Researcher: The target is the phage gp6-like head-tail connector protein from Gammaproteobacteria.

Target sequence: MVTLEQVKFQCRIEHEDEDALLAGYMAAARDHIQQHIDRTIYELAVPEDDEYGVIDNASIDQATLLIVGHWYAHREAVSESSMIEVPMGAKALLQPYRRMGT

Starting binder: SDLYVDMLQEAQEEHAALFQEKMASGEGDPNEIMLELYKENKKEFEKMLEAAKKNGADPELIEALEEAIEDLEDNIEYLEEIIAKKKAAANQ

Here is the predicted structure of the unmutated complex.
């Protein structure tokens, strides 16, 4: 799972003034990714009763960092509508994990 | 129907277990742990890129994998610089 330290490093942030904003972006990115792939993301193991669950991985982590980095770079203009928009590269990294037939 | 995802998940499960063990220890320099993670992720993306080219994956996926590798390379270089600067400052 992507950490706040990784997000701050990705965005080249050396202060703590925006930690709450970044945590909000991280949560929204996770929700957005789960909706896009139509699967639940788990940290260590997929429960037996979730046939379509996926484990956190390098592709999901990189997609998260790209999404949060995009929203952060445009934060003065970001609204709820703008947070629907995600980078093309993030979508491409997620493509293999999308649920078939959905 | 999820065979490609199953293959990726097997490799990542081993990586996730190793990384989680290091994070759970609470010991070590966080920058060194992050550097190791990024180097491992770069290796995983290189394997994925090779497989994607061999299997004729969409050009958008291939480009995204190449860009992910470049981003990781940039982050690795920056992390190495931070680590080197910290060591130099500690020796002053």
């Amino acid at each position: 799972m992507v950490t706040l330290e990784q997000v701050k490093f990705q965005c080249r942030i050396e202060h703590e003034d925006e930690d709450a904003l970044l945590a909000g972006y991280m949560a929204a990115a996770r929700d957005h990714i789960q909706q896009h792939i139509d699967r639940t993301i788990y940290e260590l193991a997929v429960p037996e009763d979730d046939e379509y669950g996926v484990i956190d991985n390098a592709s999901i982590d990189q997609a998260t960092l790209l999404i949060v980095g995009h929203w952060y770079a445009h934060r003065e203009a970001v609204s709820e509508s703008s947070m629907i928009e995600v980078p093309m590269g993030a979508k491409a990294l997620l493509q293999p994990y999308r649920r078939m037939g959905t | 129907s999820d065979l490609y995802v199953d293959m990726l998940q097997e490799a990542q499960e081993e990586h996730a277990a190793l990384f989680q063990e290091k994070m759970a220890s609470g010991e070590g320099d966080p920058n060194e742990i992050m550097l190791e993670l990024y180097k491992e992720n770069k290796k995983e993306f290189e394997k994925m890129l090779e497989a994607a080219k061999k299997n004729g994956a969409d050009p958008e996926l291939i480009e995204a994998l190449e860009e992910a590798i470049e981003d990781l390379e940039d982050n690795i270089e920056y992390l190495e610089e931070i680590i080197a600067k910290k060591k130099a400052a500690a020796n002053q």

Modeller: Every structure and binding outcome here is computed, and none rests on a measurement.

Researcher: Binder Leu79, in helix 3, rests against target Phe9. Tell me if L79F compromises binding.

Modeller: Yes, predicted binding is severely compromised, and the mutant has no reliable placement on the target. A rigid ring may not fit where leucine does. The starting binder remains the template, the best design so far.

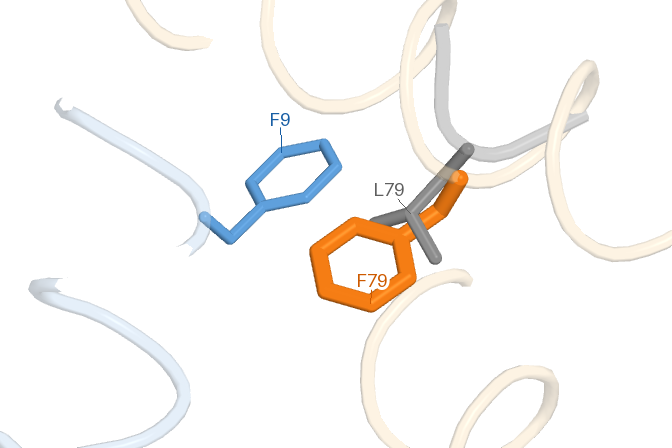
L79F overlaid on the template's pose near target Phe9, with the old side chain gray, the new one orange and target residues blue. Here and below, any dashes link polar atoms that lie close in one sampled model; the discussion ignores those that don't recur across predictions.

Researcher: Binder Ala64 lies against target Gly89 and Leu93. Is A64V expected to enhance or reduce affinity?

Modeller: It is expected to reduce it greatly, with no convincing complex. The helices probably approach too closely here for a branched side chain.

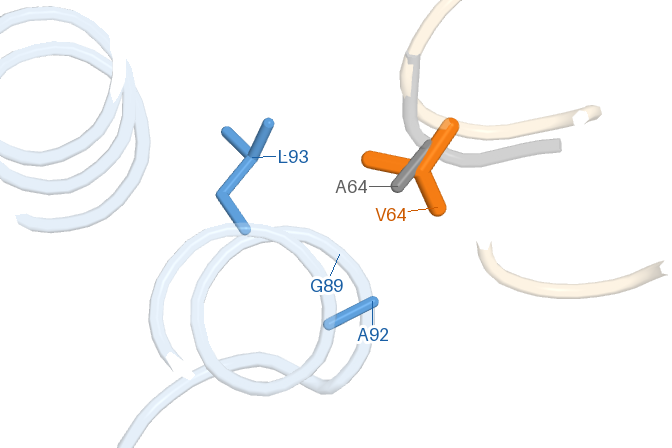
A64V beside target Gly89, Ala92 and Leu93.

Researcher: Binder Tyr78 contacts target Phe9 and Arg12. Does Y78L make it bind better?

Modeller: No, it is predicted to bind far worse, and its position becomes uncertain. Leucine likely cannot replace the broad aromatic face that suits both a phenyl ring and arginine's flat end.

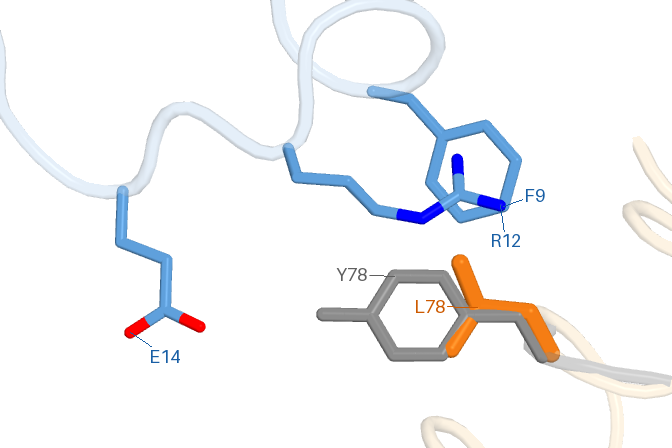
Y78L overlaid on the template's pose, with target Phe9, Arg12 and Glu14.

Researcher: Binder Tyr38 also meets target Phe9, while binder Asp74 grazes target Arg12. Is Y38E/D74G deleterious to binding?

Modeller: Yes, strongly so in the prediction, which finds no dependable binding mode. Glutamate may disrupt nonpolar packing and glycine may loosen helix 3, but their effects cannot be separated.

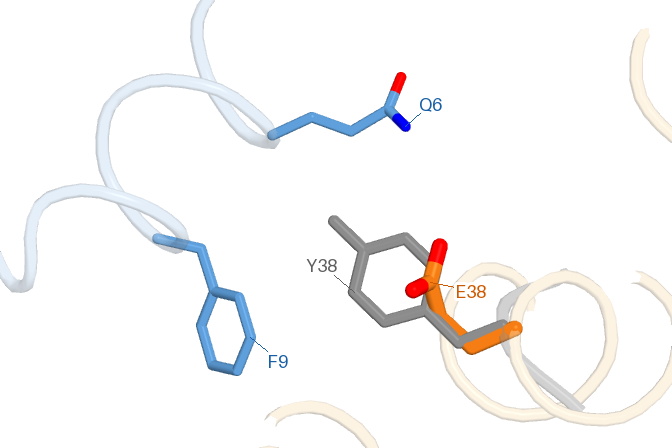
Y38E overlaid on the template's pose, with target Gln6 and Phe9.

Researcher: Binder Phe45 covers target Ala58, Ser59 and Gln62, and binder Tyr78 leans on target Phe9 and Arg12. How would F45Q/Y78D change engagement?

Modeller: It sharply weakens modelled engagement, leaving no trustworthy arrangement. Losing both rings probably strips away packing surface. Since replacing Tyr78 alone is already costly, this says little about Phe45 itself.

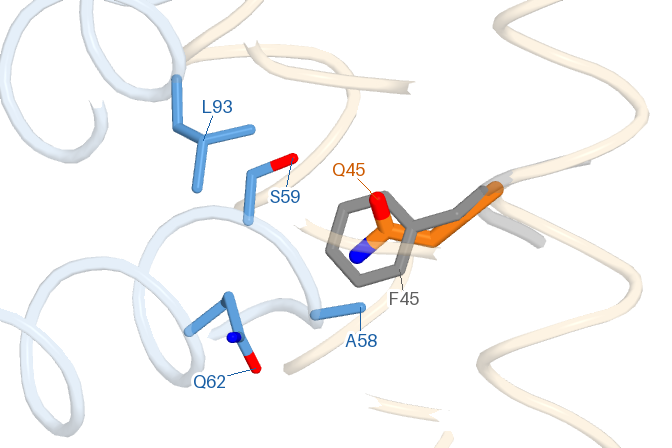
F45Q overlaid on the template's pose, with target Ala58, Ser59, Gln62 and Leu93.

Researcher: Binder Asn75 touches target Phe9 and hydrogen-bonds to target Gln10 and Arg12. Is the N75R mutant a worse binder than the template?

Modeller: Yes, it is predicted to be far worse, with no settled position. A long side chain likely overshoots the partners that the short amide reaches.

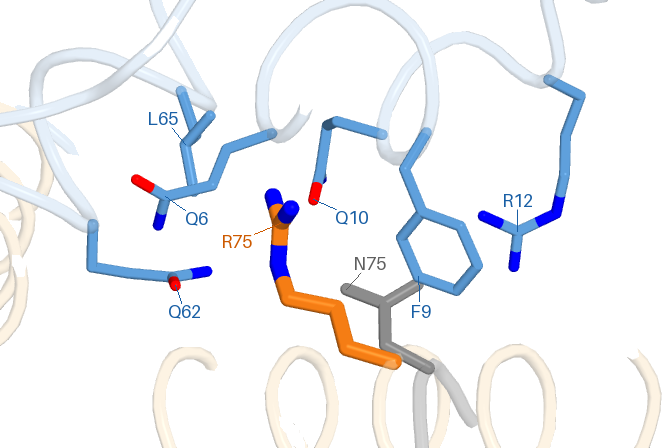
N75R overlaid on the template's pose, with target residues including Phe9, Gln10 and Arg12.

Researcher: Binder Leu8 sits against target Tyr97, and binder Ile82 against target Phe9. Tell me if L8F/I82Y compromises binding.

Modeller: It doesn't; predicted binding strengthens, and this mutant becomes the template. Phe8 only brushes target Tyr97, and Tyr82 has no consistent partner. Elsewhere, binder Met34 gains contact with target Glu5 and Gln6, and binder Tyr78 hydrogen-bonds to target Glu14. Binder Gln9 lets go of target Ile55, and binder Asn75 of target Phe9. The binder may be settling a little differently, but neither change can be credited alone.

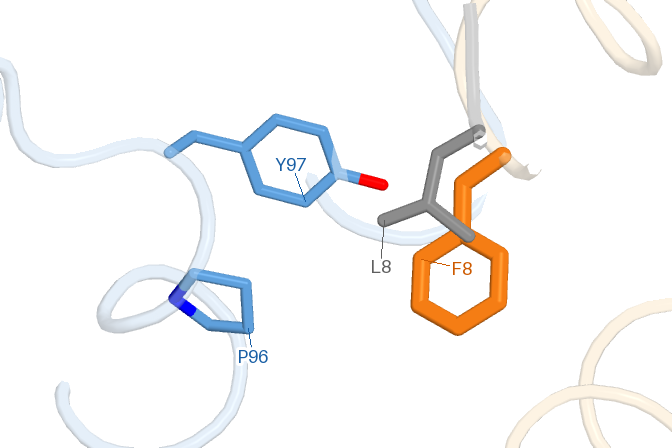
L8F beside target Pro96 and Tyr97.

Researcher: Binder Tyr78 now engages target Phe9, Arg12 and Glu14. Is Y78V expected to enhance or reduce affinity?

Modeller: A large reduction is expected, and no credible complex emerges. Like leucine and aspartate, valine lacks the ring and distant hydroxyl that this site seems to need.

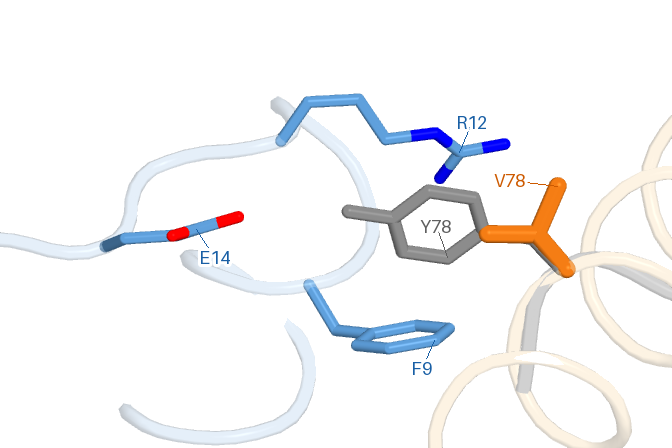
Y78V overlaid on the template's pose, with target Phe9, Arg12 and Glu14.

Researcher: Binder Leu72 only just reaches target Gln62. Does L72F improve binding?

Modeller: No, computed binding is far worse, and the binder cannot be placed with confidence. So slight a contact doesn't explain that; perhaps the ring crowds the binder's own helices.

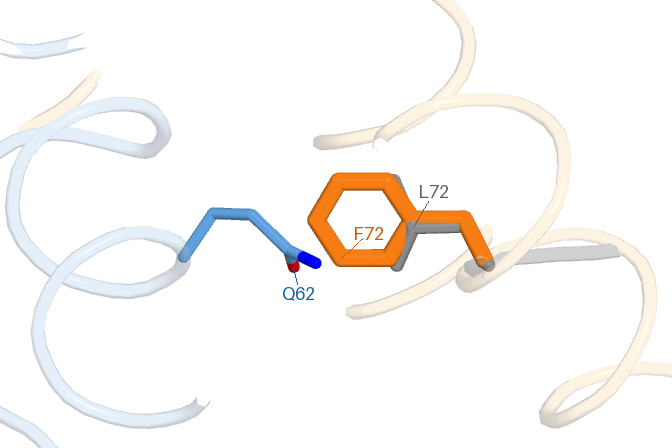
L72F overlaid on the template's pose, with target Gln62.

Researcher: Binder Asp2 forms a salt bridge with target Arg39 in the starting design, but has no regular partner in the template. Is D2N deleterious?

Modeller: No, it is predicted to be about neutral, so the template keeps Asp2. Asn2 skims target Pro96, and binder Gln12 loses its packing against target Ala58. The charge on this loop apparently matters little.

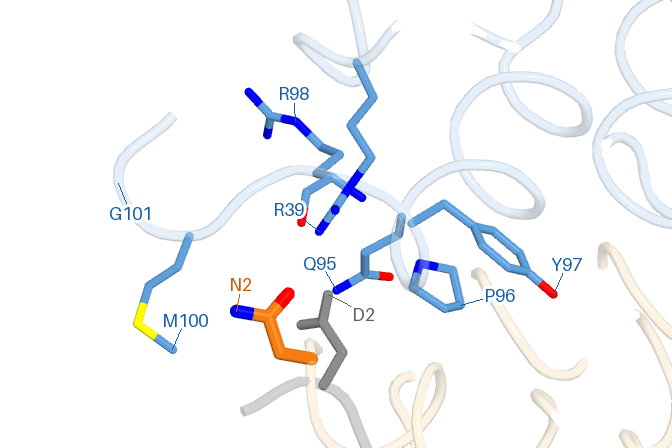
D2N with nearby target residues, including Arg39, Pro96 and Tyr97.

Researcher: In the template, binder Ala64 nestles against target Leu93. How would A64E change engagement?

Modeller: It greatly weakens predicted engagement, with no well-defined complex. Both nonpolar valine and charged glutamate fare badly, which suggests that size is the shared problem.

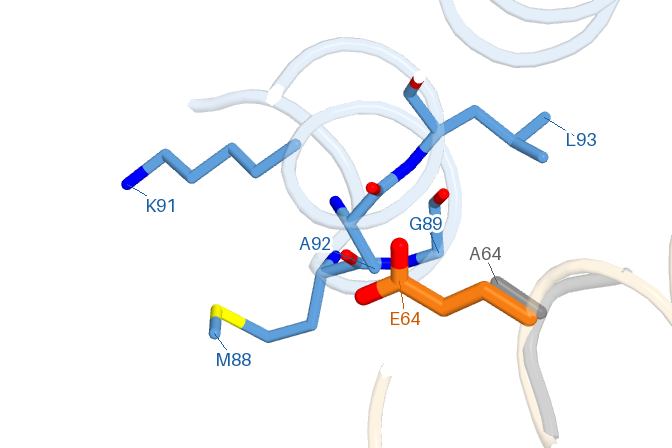
A64E overlaid on the template's pose, with target residues including Gly89, Ala92 and Leu93.

Researcher: Binder Asn31, in helix 2, makes no lasting contact with the target. Is the N31T mutant a worse binder than the template?

Modeller: No, it is predicted to bind better, and it becomes the template. Thr31 rests against target Phe9, and its methyl group plausibly adds nonpolar surface around that ring.

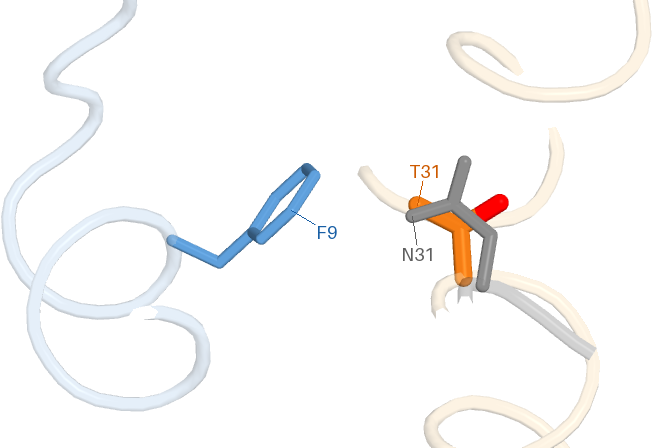
N31T beside target Phe9.

Researcher: Binder Leu65 presses against target Leu93. Tell me if L65M compromises binding.

Modeller: Yes, modelled binding is weaker, so Leu65 stays. Met65 hardly reaches target Leu93, although binder Phe45 now meets that residue and binder Tyr4 meets target Pro96. Branched leucine probably fills this spot more snugly than flexible methionine.

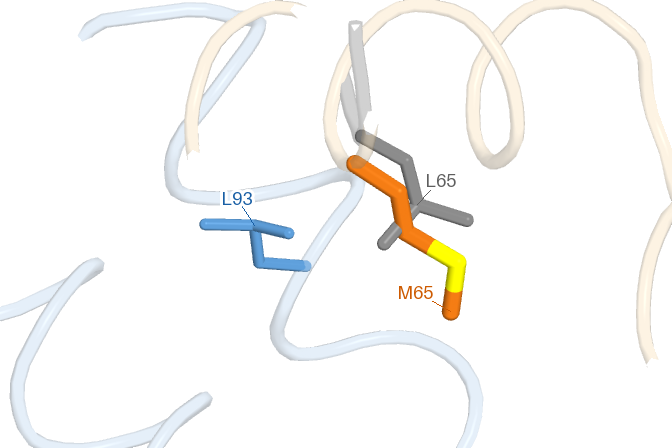
L65M beside target Leu93.

Researcher: Binder Glu44 lightly touches target Ala58. Is E44L expected to enhance or reduce affinity?

Modeller: It is expected to enhance it greatly, and the change joins the template. Leu44 still only grazes Ala58, so direct contact doesn't explain the gain. However, binder Gln12 picks up a hydrogen bond to the backbone of target Ala58, and binder Asp71 gains contact with target Leu66. An uncharged, helix-favoring residue at the rim may help the binder seat itself.

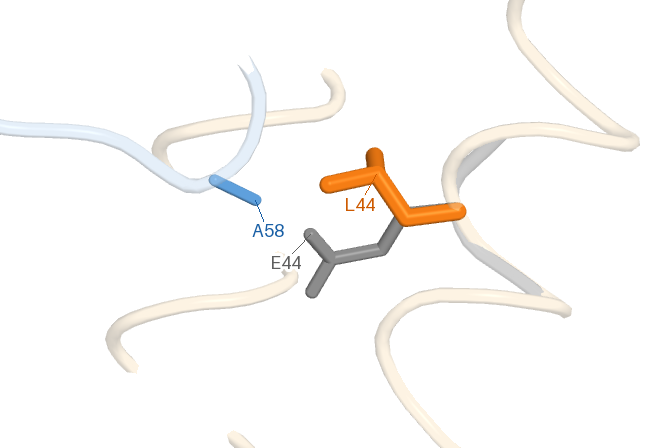
E44L beside target Ala58.

Researcher: Binder Tyr82 lies against target Phe9 in this template. Does Y82W make it bind better?

Modeller: No, predicted binding stays about the same, and Tyr82 is kept. Trp82 also meets Phe9, so the larger ring seems to be tolerated without adding much.

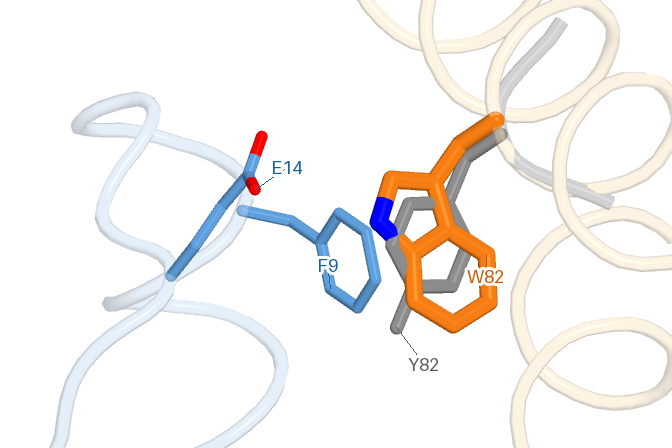
Y82W beside target Phe9 and Glu14.

Researcher: Binder Gln12 touches target Asn57 and hydrogen-bonds to target Ser59, Tyr97 and the Ala58 backbone. Binder Asn75 hydrogen-bonds to target Gln10 and Arg12. Is Q12L/N75E deleterious?

Modeller: Yes, it is predicted to be highly deleterious, with no reliable docking. Leucine's side chain cannot hydrogen-bond, and glutamate, like arginine, may be too long at position 75. Either change or both could be responsible.

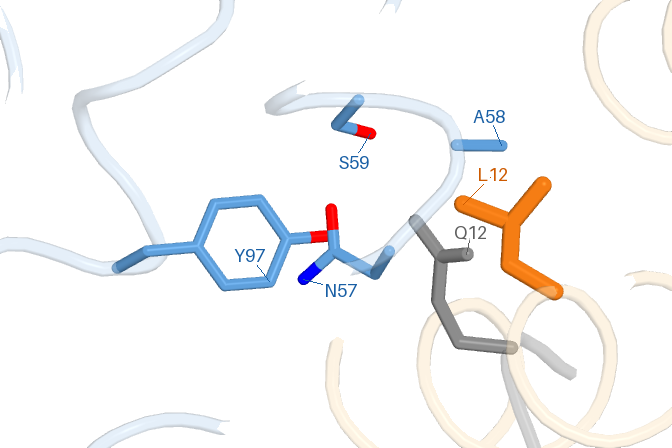
Q12L overlaid on the template's pose, with target Asn57, Ala58, Ser59 and Tyr97.

Researcher: Which design ranks best overall?

Modeller: The one carrying L8F/N31T/E44L/I82Y. Its interface is confidently modelled, and its predicted binding is far better than the starting binder's.

Its sequence: SDLYVDMFQEAQEEHAALFQEKMASGEGDPTEIMLELYKENKKLFEKMLEAAKKNGADPELIEALEEAIEDLEDNIEYLEEYIAKKKAAANQ

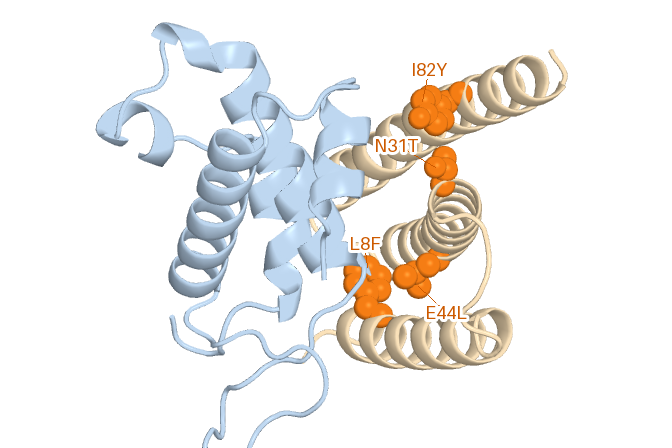
The whole final complex, with the target pale blue, the binder pale orange and side chains that differ from the start as orange spheres.

Researcher: What does this target want from a binder?

Modeller: The predictions favor nonpolar and aromatic side chains around target Phe9, supplied by binder Met34, Tyr78, Leu79 and Tyr82. Tyr78 also reaches target Arg12 and Glu14, while position 82 accepts tryptophan too. Target Leu93 is best met by a small binder Ala64 beside Leu65. Binder Phe8 and Leu61 cover target Pro96, and binder Phe45 spans target Ala58, Ser59 and Gln62, though no mutant isolates their roles.

The polar contacts call for well-placed hydrogen-bonding groups: binder Gln12 for target Ala58, Ser59 and Tyr97, binder Tyr38 for target Gln6, binder Asp71 for target Gln10 and Gln62, and binder Asn75 for target Gln10 and Arg12. At the binder's rim, Thr31 and Leu44 are favored, although neither is a main contact in the final model.

On the binder, the predictions argue against enlarging Ala64, putting phenylalanine at 72 or 79, swapping Leu65 for methionine, lengthening Asn75, or giving up the ring of Tyr78.